Student: The target is nitrogen regulation protein NR(II) from Enterobacterales: MATGTQPDAGQILNSLINSILLVDDELAVHYANPAAQQLLAQSARKLFGTPLPELLSYFSLNIGLMRESLEAGQGFTDNEVTLVIDGRSHILSLTAQRLPDNFILLEMARWITSAA

The starting design is a 94-residue minibinder: SEEERKRKEKLLKILEEAAEKAKKLYEEKKGDSPEAKEKTGEILQELVGKIAPSEEEAKAYMEKVKKMAETMGPKFALIFLQGLVRRVQRELEQ

Folding the sequences together gives this model.
Amino acid sequence: MATGTQPDAGQILNSLINSILLVDDELAVHYANPAAQQLLAQSARKLFGTPLPELLSYFSLNIGLMRESLEAGQGFTDNEVTLVIDGRSHILSLTAQRLPDNFILLEMARWITSAA
Amino acid sequence: SEEERKRKEKLLKILEEAAEKAKKLYEEKKGDSPEAKEKTGEILQELVGKIAPSEEEAKAYMEKVKKMAETMGPKFALIFLQGLVRRVQRELEQ
Repeated sequence: MATGTQPDAGQILNSLINSILLVDDELAVHYANPAAQQLLAQSARKLFGTPLPELLSYFSLNIGLMRESLEAGQGFTDNEVTLVIDGRSHILSLTAQRLPDNFILLEMARWITSAA
Repeated sequence: SEEERKRKEKLLKILEEAAEKAKKLYEEKKGDSPEAKEKTGEILQELVGKIAPSEEEAKAYMEKVKKMAETMGPKFALIFLQGLVRRVQRELEQ
């Protein structure tokens, strides 16, 4: 008897609450879901069209390495990205993948430690 | 396990159906009109209803989806759903 619940559906539902950004090759934000807007502490009006690095006072992501991986047809993952915005520091797991029309899908999940 | 694989295959079909609806809507409207955003929201709400394990959980996610739909038109919904489809496909390949 399978005792597994529905972790696959739960993971998809959690993606609706993870921070999702759609950016172009200049990292300009074309879409940010509500979780991403909360993470970035920015209104949609200020966020959209702005290159992501311009929104942050610190961003540990190696953008060059990410671009090389995506150009090679690979996904990119960095499990320990630090970003600072509005004086708030976050450590996140970030994944990136190339999508049609030259979009890049960024998904960021908070790195949960013992602080909870 | 074989049952976990079948559940993921069912989930994949549901996601692919949602992505196809978003694709057709994008091809028909091509814009971010209030009507297009409303129909995008219907696609995402239907998805939540099909995959949530209970009515109580569906209700909780539905509020978040409604907020998301206020900012999402058919193009971005299609792109997001395609990302979810690719994620489940990768999990099936493991």

How does it sit on the target?

Tutor: Binder Leu11, Leu15, Val48, Ile51 and Leu84 gather around target Ile12 and Leu13, while binder Phe80 lies against target Ser15, Leu16 and Ile20. Binder Phe76 and Ile79 cover the target's strands, and binder Arg87 and Arg90 make polar contacts. All structures and outcomes here are computed, not measured.

Student: Call the best design so far the template. The first candidate carries Glu3Tyr, Lys64Arg and Arg87Met. Glu3 has no steady contact, Lys64 touches target Ile17, and Arg87 hydrogen-bonds to target Ser15 and forms a salt bridge with target Glu107. Does this improve or worsen binding?

Tutor: It worsens predicted binding, and no reliable pose emerges. Methionine cannot replace arginine's polar bonds, which may matter, but three mutations come together.

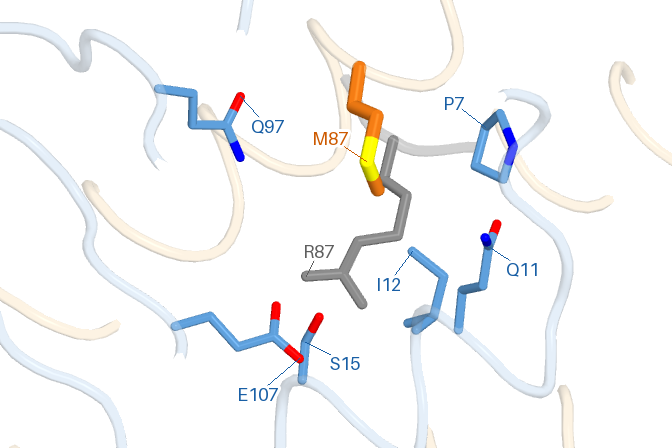
Arg87Met, with the old side chain gray and the new orange, near target Pro7, Gln11, Ser15, Gln97 and Glu107 in blue. Throughout, dashed lines are the polar contacts of just the one model drawn; the text counts only contacts that most of the models share.

Student: Leu11 meets target Asp8 and Ile12, Thr71 grazes target Tyr31, and Phe80 covers target Leu16 and Ile20. Do Leu11Gln, Thr71Ser and Phe80Tyr compromise binding?

Tutor: Yes, severely, in the prediction. The binder cannot be placed with confidence. Added polarity at two largely nonpolar contacts is a plausible cause.

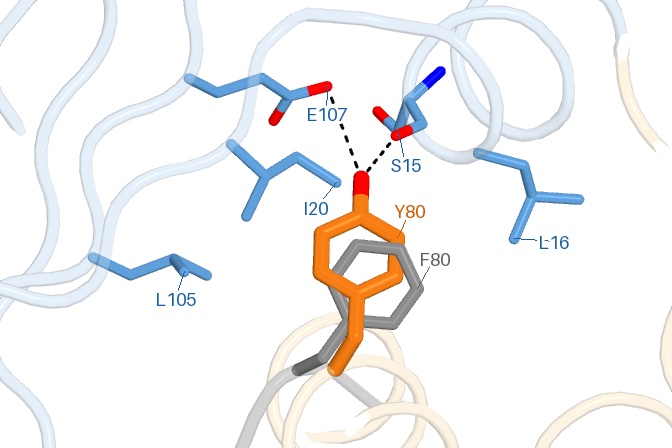
Phe80Tyr beside target Ser15, Leu16, Ile20 and Leu105.

Student: Glu3 is free, Lys8 touches target Asp8, and Arg86 rests on target Pro100. True or false: Glu3Leu, Lys8Glu and Arg86His would outperform the template.

Tutor: False, they are predicted to roughly tie. Leu3 and His86 hold no steady contact, and Glu8 brushes target Gln6 and Pro7. Binder Glu91 now meets target Pro7 and escapes the like charge of target Asp8, perhaps offsetting the lost contacts.

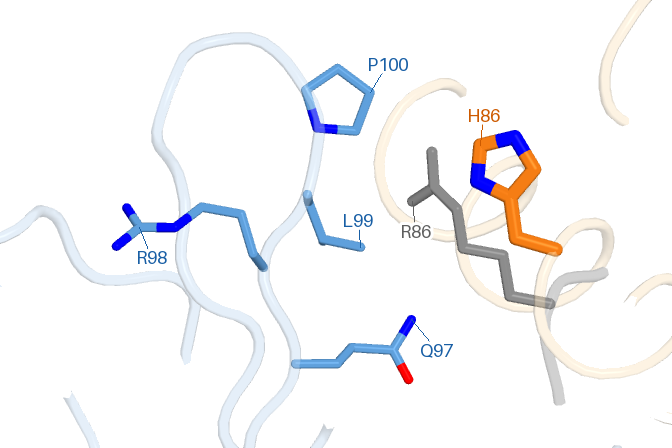
Arg86His near target Gln97, Arg98, Leu99 and Pro100.

Student: Does Arg87His alone, changing the partner of target Ser15 and Glu107, help or hurt?

Tutor: It hurts predicted binding. His87 only grazes target Gln11 and Gln97, and both polar bonds disappear. Histidine is shorter and mostly uncharged, so it probably cannot span this site as arginine does.

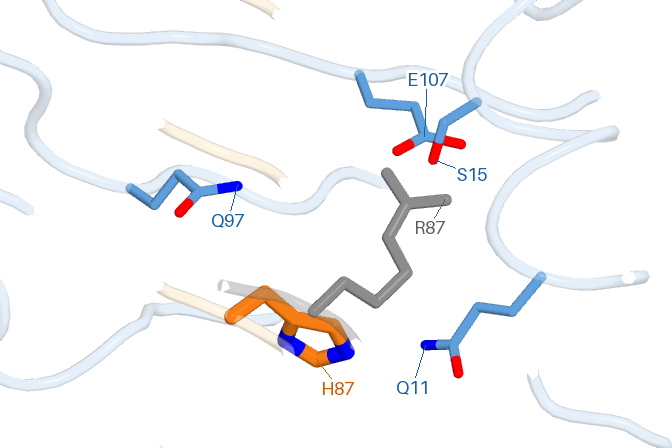
Arg87His among target Gln11, Ser15, Gln97 and Glu107.

Student: Next come Glu3Asn, Ala52Glu and Phe80Leu. Glu3 lacks a partner, Ala52 skims target Leu13, and Phe80 covers target Ser15, Leu16 and Ile20. Does binding suffer?

Tutor: Yes, the predicted loss is large, with no dependable pose. Leucine may underfill the ring's space, or glutamate may bring charge too near target Leu13.

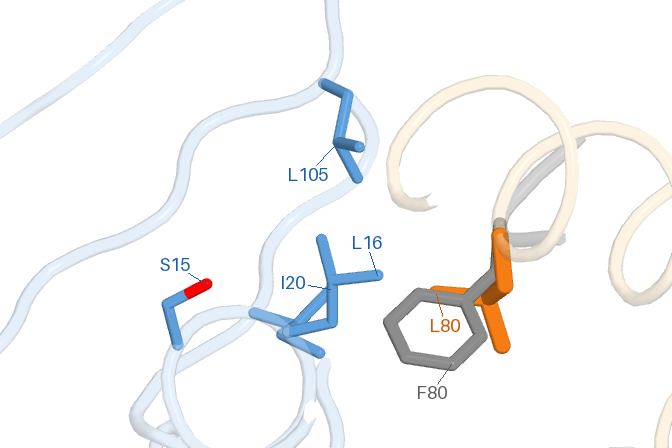
Phe80Leu against target Ser15, Leu16, Ile20 and Leu105.

Student: Met68 contacts target Leu16 and Asn33. True or false: Met68Leu would beat the template.

Tutor: False, they come out about level in the prediction. Leu68 keeps both contacts, suggesting either nonpolar side chain serves. Binder Thr71 gains target Pro34, while binder Phe76 loses target His30 and Phe103.

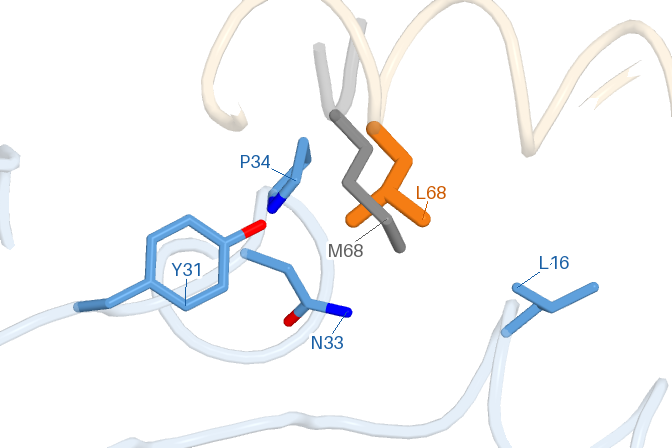
Met68Leu near target Leu16, Tyr31, Asn33 and Pro34.

Student: Lys75 brushes target Asp101 and Phe103, Gly83 brushes target Gln97, and Arg87 bonds to target Ser15 and Glu107. Do Lys75Leu, Gly83Leu and Arg87Tyr improve or worsen binding?

Tutor: They are predicted to worsen it greatly, leaving the pose uncertain. Besides the loss of arginine's bonds, bulk in place of glycine might push the fourth helix off the target's strands.

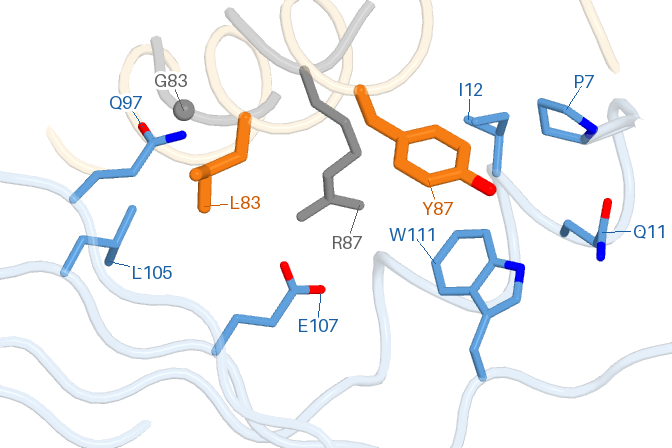
Arg87Tyr and Gly83Leu near target Gln11, Ile12, Gln97, Leu105 and Glu107.

Student: Does Lys8Leu, replacing the lysine against target Asp8, compromise binding?

Tutor: No, its predicted binding roughly matches the template's. Leu8 has no steady contact, but binder Glu91 no longer sits near target Asp8. A lost attraction and a relieved repulsion may cancel.

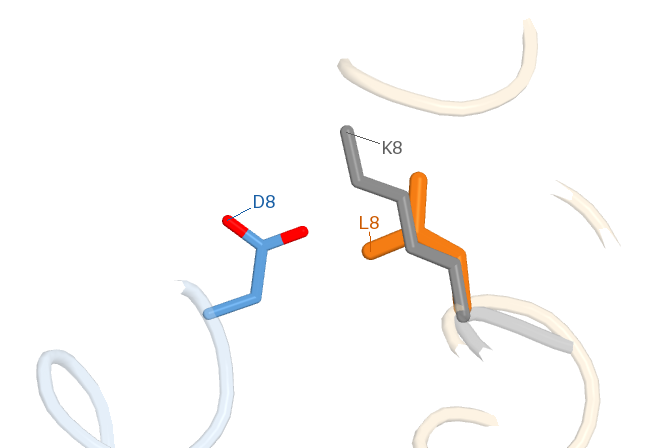
Lys8Leu near target Asp8, with the old binder laid onto the new pose.

Student: Lys8 meets target Asp8, Ile51 covers target Ile12 and Leu13, and Ala52 skims that leucine. True or false: Lys8Leu, Ile51Arg and Ala52Gln would outperform the template.

Tutor: False, they are expected to fall far behind, without a trustworthy pose. Since Lys8Leu alone is neutral, suspicion falls on the other two, especially a charged arginine facing nonpolar side chains.

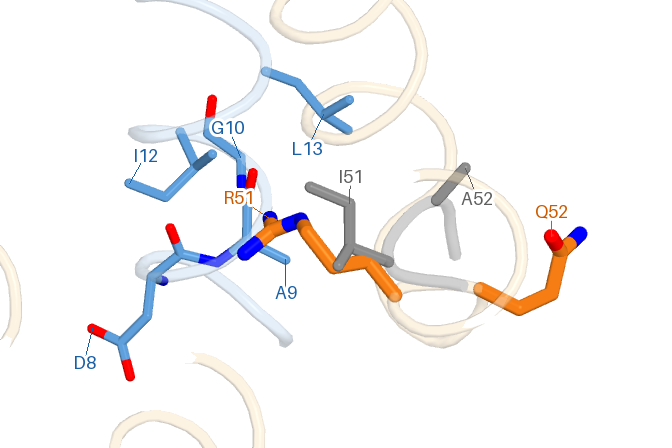
Ile51Arg and Ala52Gln near target Ala9, Ile12 and Leu13, with the variant laid onto the earlier design's pose.

Student: The template is still the starting design, where Lys8 touches target Asp8 and Arg90 hydrogen-bonds to target Gln97. Is binding better or worse with Lys8Leu and Arg90Lys?

Tutor: Better, as modelled, so this becomes the template. Leu8 grazes target Pro7, and Lys90 hydrogen-bonds to the backbone of target Gly73. Given the neutral result for Lys8Leu alone, the lysine's new bond probably contributes, although it may depend on the pairing.

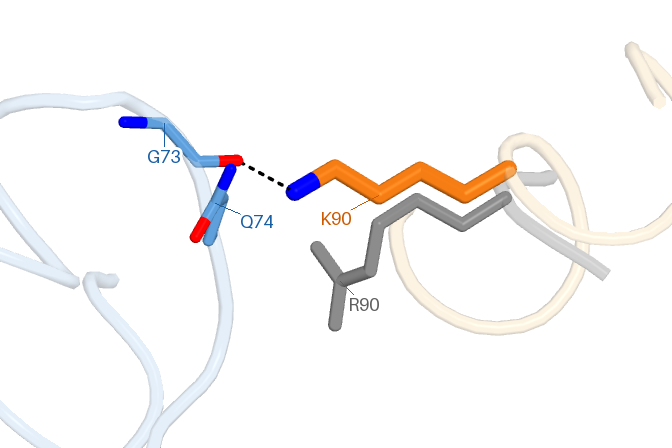
Arg90Lys near target Gly73 and Gln74, with the old binder laid onto the new pose.

Student: Leu15 and Ile51 both touch target Ile12, and Ile51 also meets target Leu13. Do Leu15Tyr and Ile51Gln compromise binding?

Tutor: Yes, predicted binding drops sharply, and no convincing pose is found. Both mutations bring polar groups to a greasy patch, and tyrosine may also crowd it.

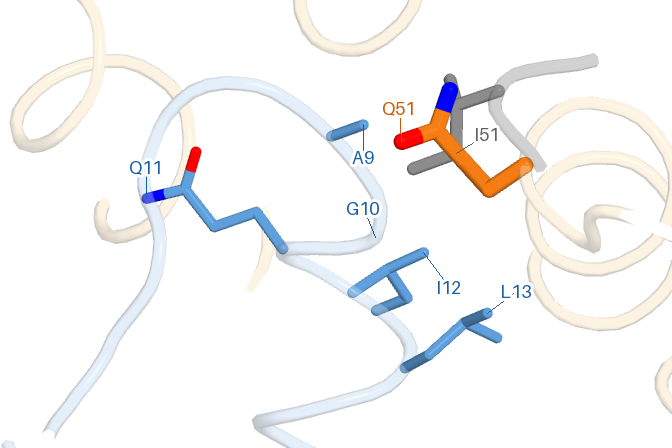
Ile51Gln beside target Ala9, Ile12 and Leu13.

Student: The binder's own Gly73 lies in a loop without steady target contact. True or false: Gly73Pro would outperform the template.

Tutor: True, by prediction, and it is carried forward. Pro73 only brushes target Tyr31, and binder Tyr61 loses its hydrogen bond to target Asn14, so contacts do not explain the gain. Proline may stiffen the loop leading into the fourth helix.

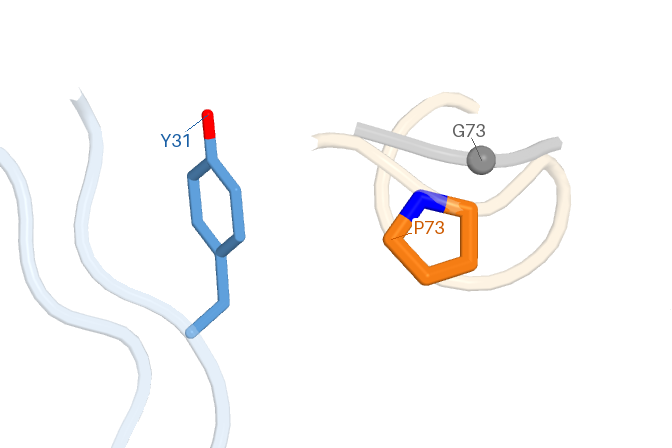
Binder Gly73Pro next to target Tyr31.

Student: Leu15 touches target Ile12, Tyr61 touches target Leu13 and Ile17, and Phe76 nestles among target Leu22, His30, Tyr31 and Phe103. Do Leu15Trp, Tyr61Trp and Phe76His improve or worsen binding?

Tutor: They worsen modelled binding by a wide margin. No pose is reliable enough to show why. The tryptophans may be too bulky, and histidine too polar for its pocket.

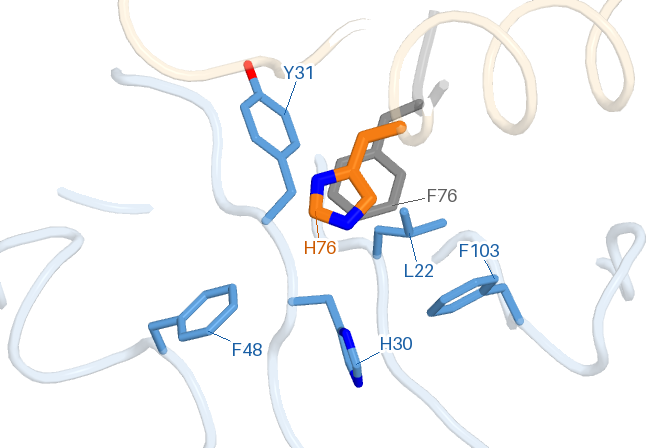
Phe76His among target Leu22, His30, Tyr31, Phe48 and Phe103.

Student: Suppose Phe76His, in that same pocket, comes with Leu15Gln and Lys64Arg, at the contacts with target Ile12 and Ile17. Is binding compromised?

Tutor: Yes, heavily, the prediction says, and the placement is again doubtful. Phe76His is common to both candidates, but both also replace Leu15, so neither position is isolated.

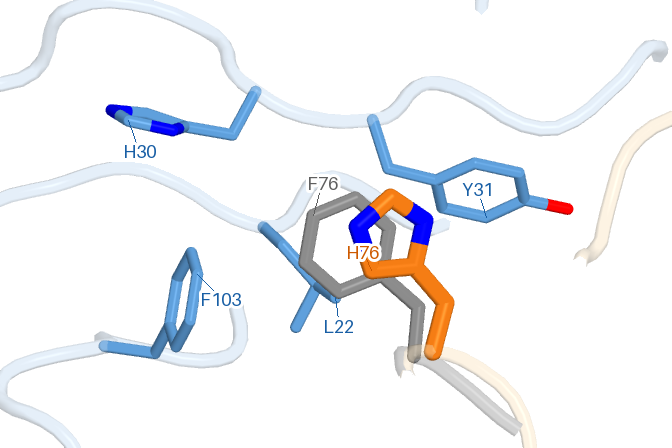
Phe76His facing target Leu22, His30, Tyr31 and Phe103.

Student: In the current template, Met72 rests on target Tyr31, Arg86 grazes target Gln97, and Glu91 meets target Pro7. True or false: Met72Ile, Arg86Gln and Glu91Ala would do better.

Tutor: True, predicted binding improves, and all three join the template. Ile72 and Ala91 keep those contacts, and Gln86 skims target Gln97, Arg98 and Pro100. Binder Pro73 settles against target Tyr31, though binder Met68 loses a backbone hydrogen bond to that tyrosine and Arg87 loses its salt bridge. Shedding charge beside target Pro7 and Arg98 might help, but no single mutation can take the credit.

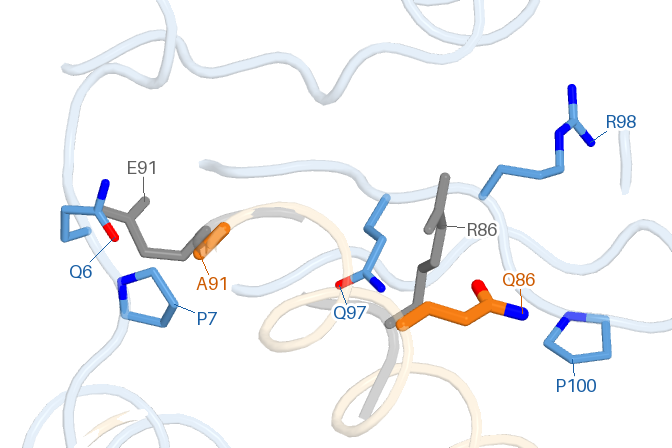
Arg86Gln and Glu91Ala near target Pro7, Gln97, Arg98 and Pro100.

Student: Ile51 covers target Ile12 and Leu13, and Gln82 lies against target Pro100. Do Ile51Leu and Gln82Met strengthen or weaken binding?

Tutor: They are expected to strengthen it, and both are kept. Leu51 retains its partners and adds target Ala9, while Met82 offers target Pro100 a less polar surface. Binder Gln86 now hydrogen-bonds to the backbone of target Arg98, and Arg87 regains its salt bridge. Binder Met68 and Pro73 lose their packing against target Leu16 and Tyr31, respectively. A better nonpolar fit at either mutated site could account for the gain.

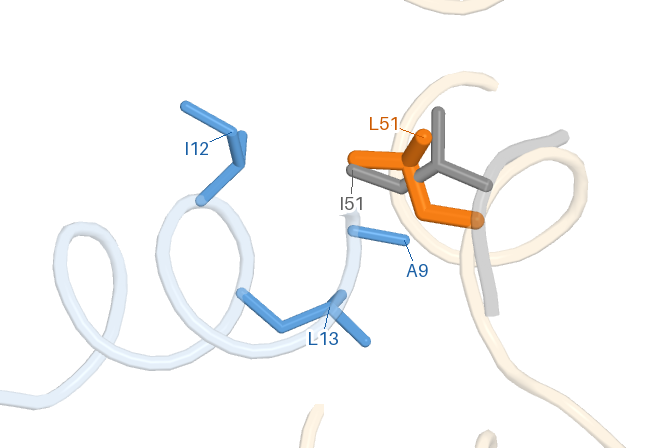
Ile51Leu against target Ala9, Ile12 and Leu13.

Student: Leu51 spans target Ala9, Ile12 and Leu13, Phe76 fills its pocket, and Ile79 touches target Leu99 and Phe103. Do Leu51Ile, Phe76Glu and Ile79Ala compromise binding?

Tutor: Yes, computed binding is far worse. Ile51 loses target Ala9, Glu76 loses target His30, and Ala79 loses target Leu99. Glu76 still lies against target Leu22, Tyr31 and Phe103, where burying a charge is probably costly. Contacts regained by binder Tyr61, Met68 and Pro73 do not compensate, and Gln86 loses its hydrogen bond.

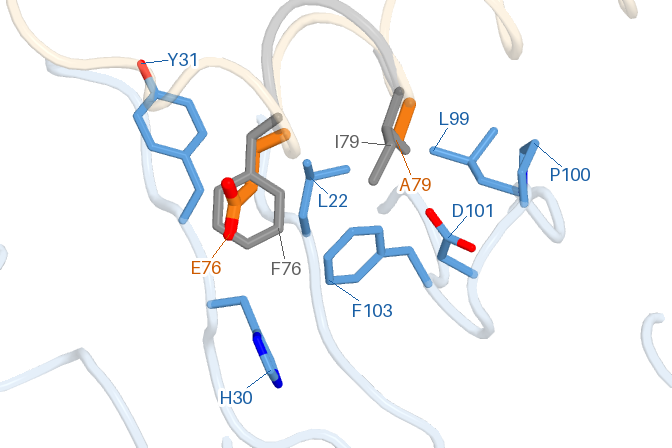
Phe76Glu and Ile79Ala among target Leu22, His30, Tyr31, Leu99 and Phe103.

Student: Ile72 touches target Tyr31, and Gln86 bonds to the backbone of target Arg98. True or false: reverting them with Ile72Met and Gln86Arg would outperform the template.

Tutor: False, it is predicted to underperform. Met72 keeps the tyrosine contact and binder Leu47 gains target Leu16, but Arg86 merely brushes target Gln97. The lost backbone bond is a likely reason, though position 72 may share the blame.

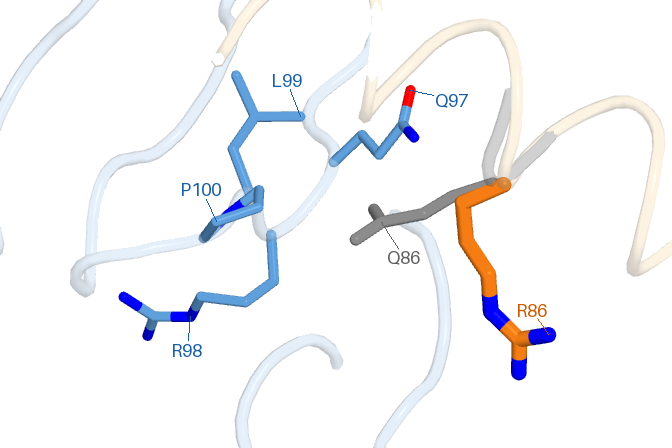
Gln86Arg beside target Gln97, Arg98, Leu99 and Pro100.

Student: Which design is best overall?

Tutor: The one carrying Lys8Leu, Ile51Leu, Met72Ile, Gly73Pro, Gln82Met, Arg86Gln, Arg90Lys and Glu91Ala. It is predicted to bind far better than the start, with a confidently modelled interface. Its sequence is: SEEERKRLEKLLKILEEAAEKAKKLYEEKKGDSPEAKEKTGEILQELVGKLAPSEEEAKAYMEKVKKMAETIPPKFALIFLMGLVQRVQKALEQ

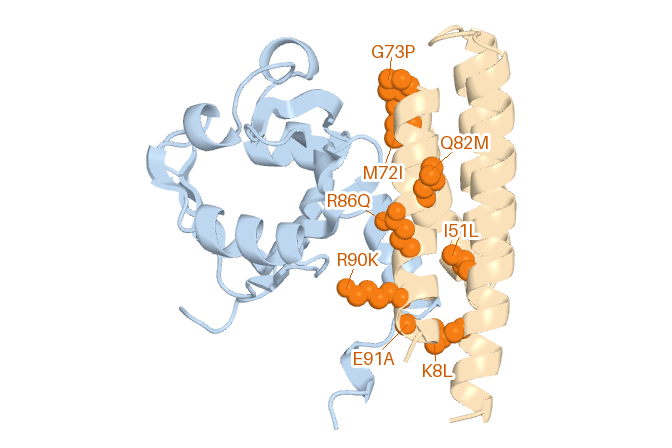
The final complex, with the target pale blue, the binder pale orange, and side chains that differ from the start as orange spheres.

Student: So what does this target want from a binder?

Tutor: The predictions favor nonpolar cover over two patches. On the target's helical patch, binder Leu11, Leu15, Leu51 and Leu84 surround target Ile12, with binder Val48 and Tyr61 on target Leu13. On its strands, binder Phe76 and Ile79 cover target Leu22, Tyr31, Leu99 and Phe103, while binder Phe80 bridges the patches.

Around the rim, they favor Arg87 reaching target Ser15, Gln97 and Glu107, with Gln86 and Lys90 bonding to the target's backbone. Proline suits binder position 73, and nonpolar residues at 72, 82 and 91 accompany gains. They disfavor replacing Arg87 and, judging from combined mutations, putting polar or charged groups at 11, 15, 51 or 76, shrinking 79, changing Phe80, or adding bulk at 15, 61 or 83.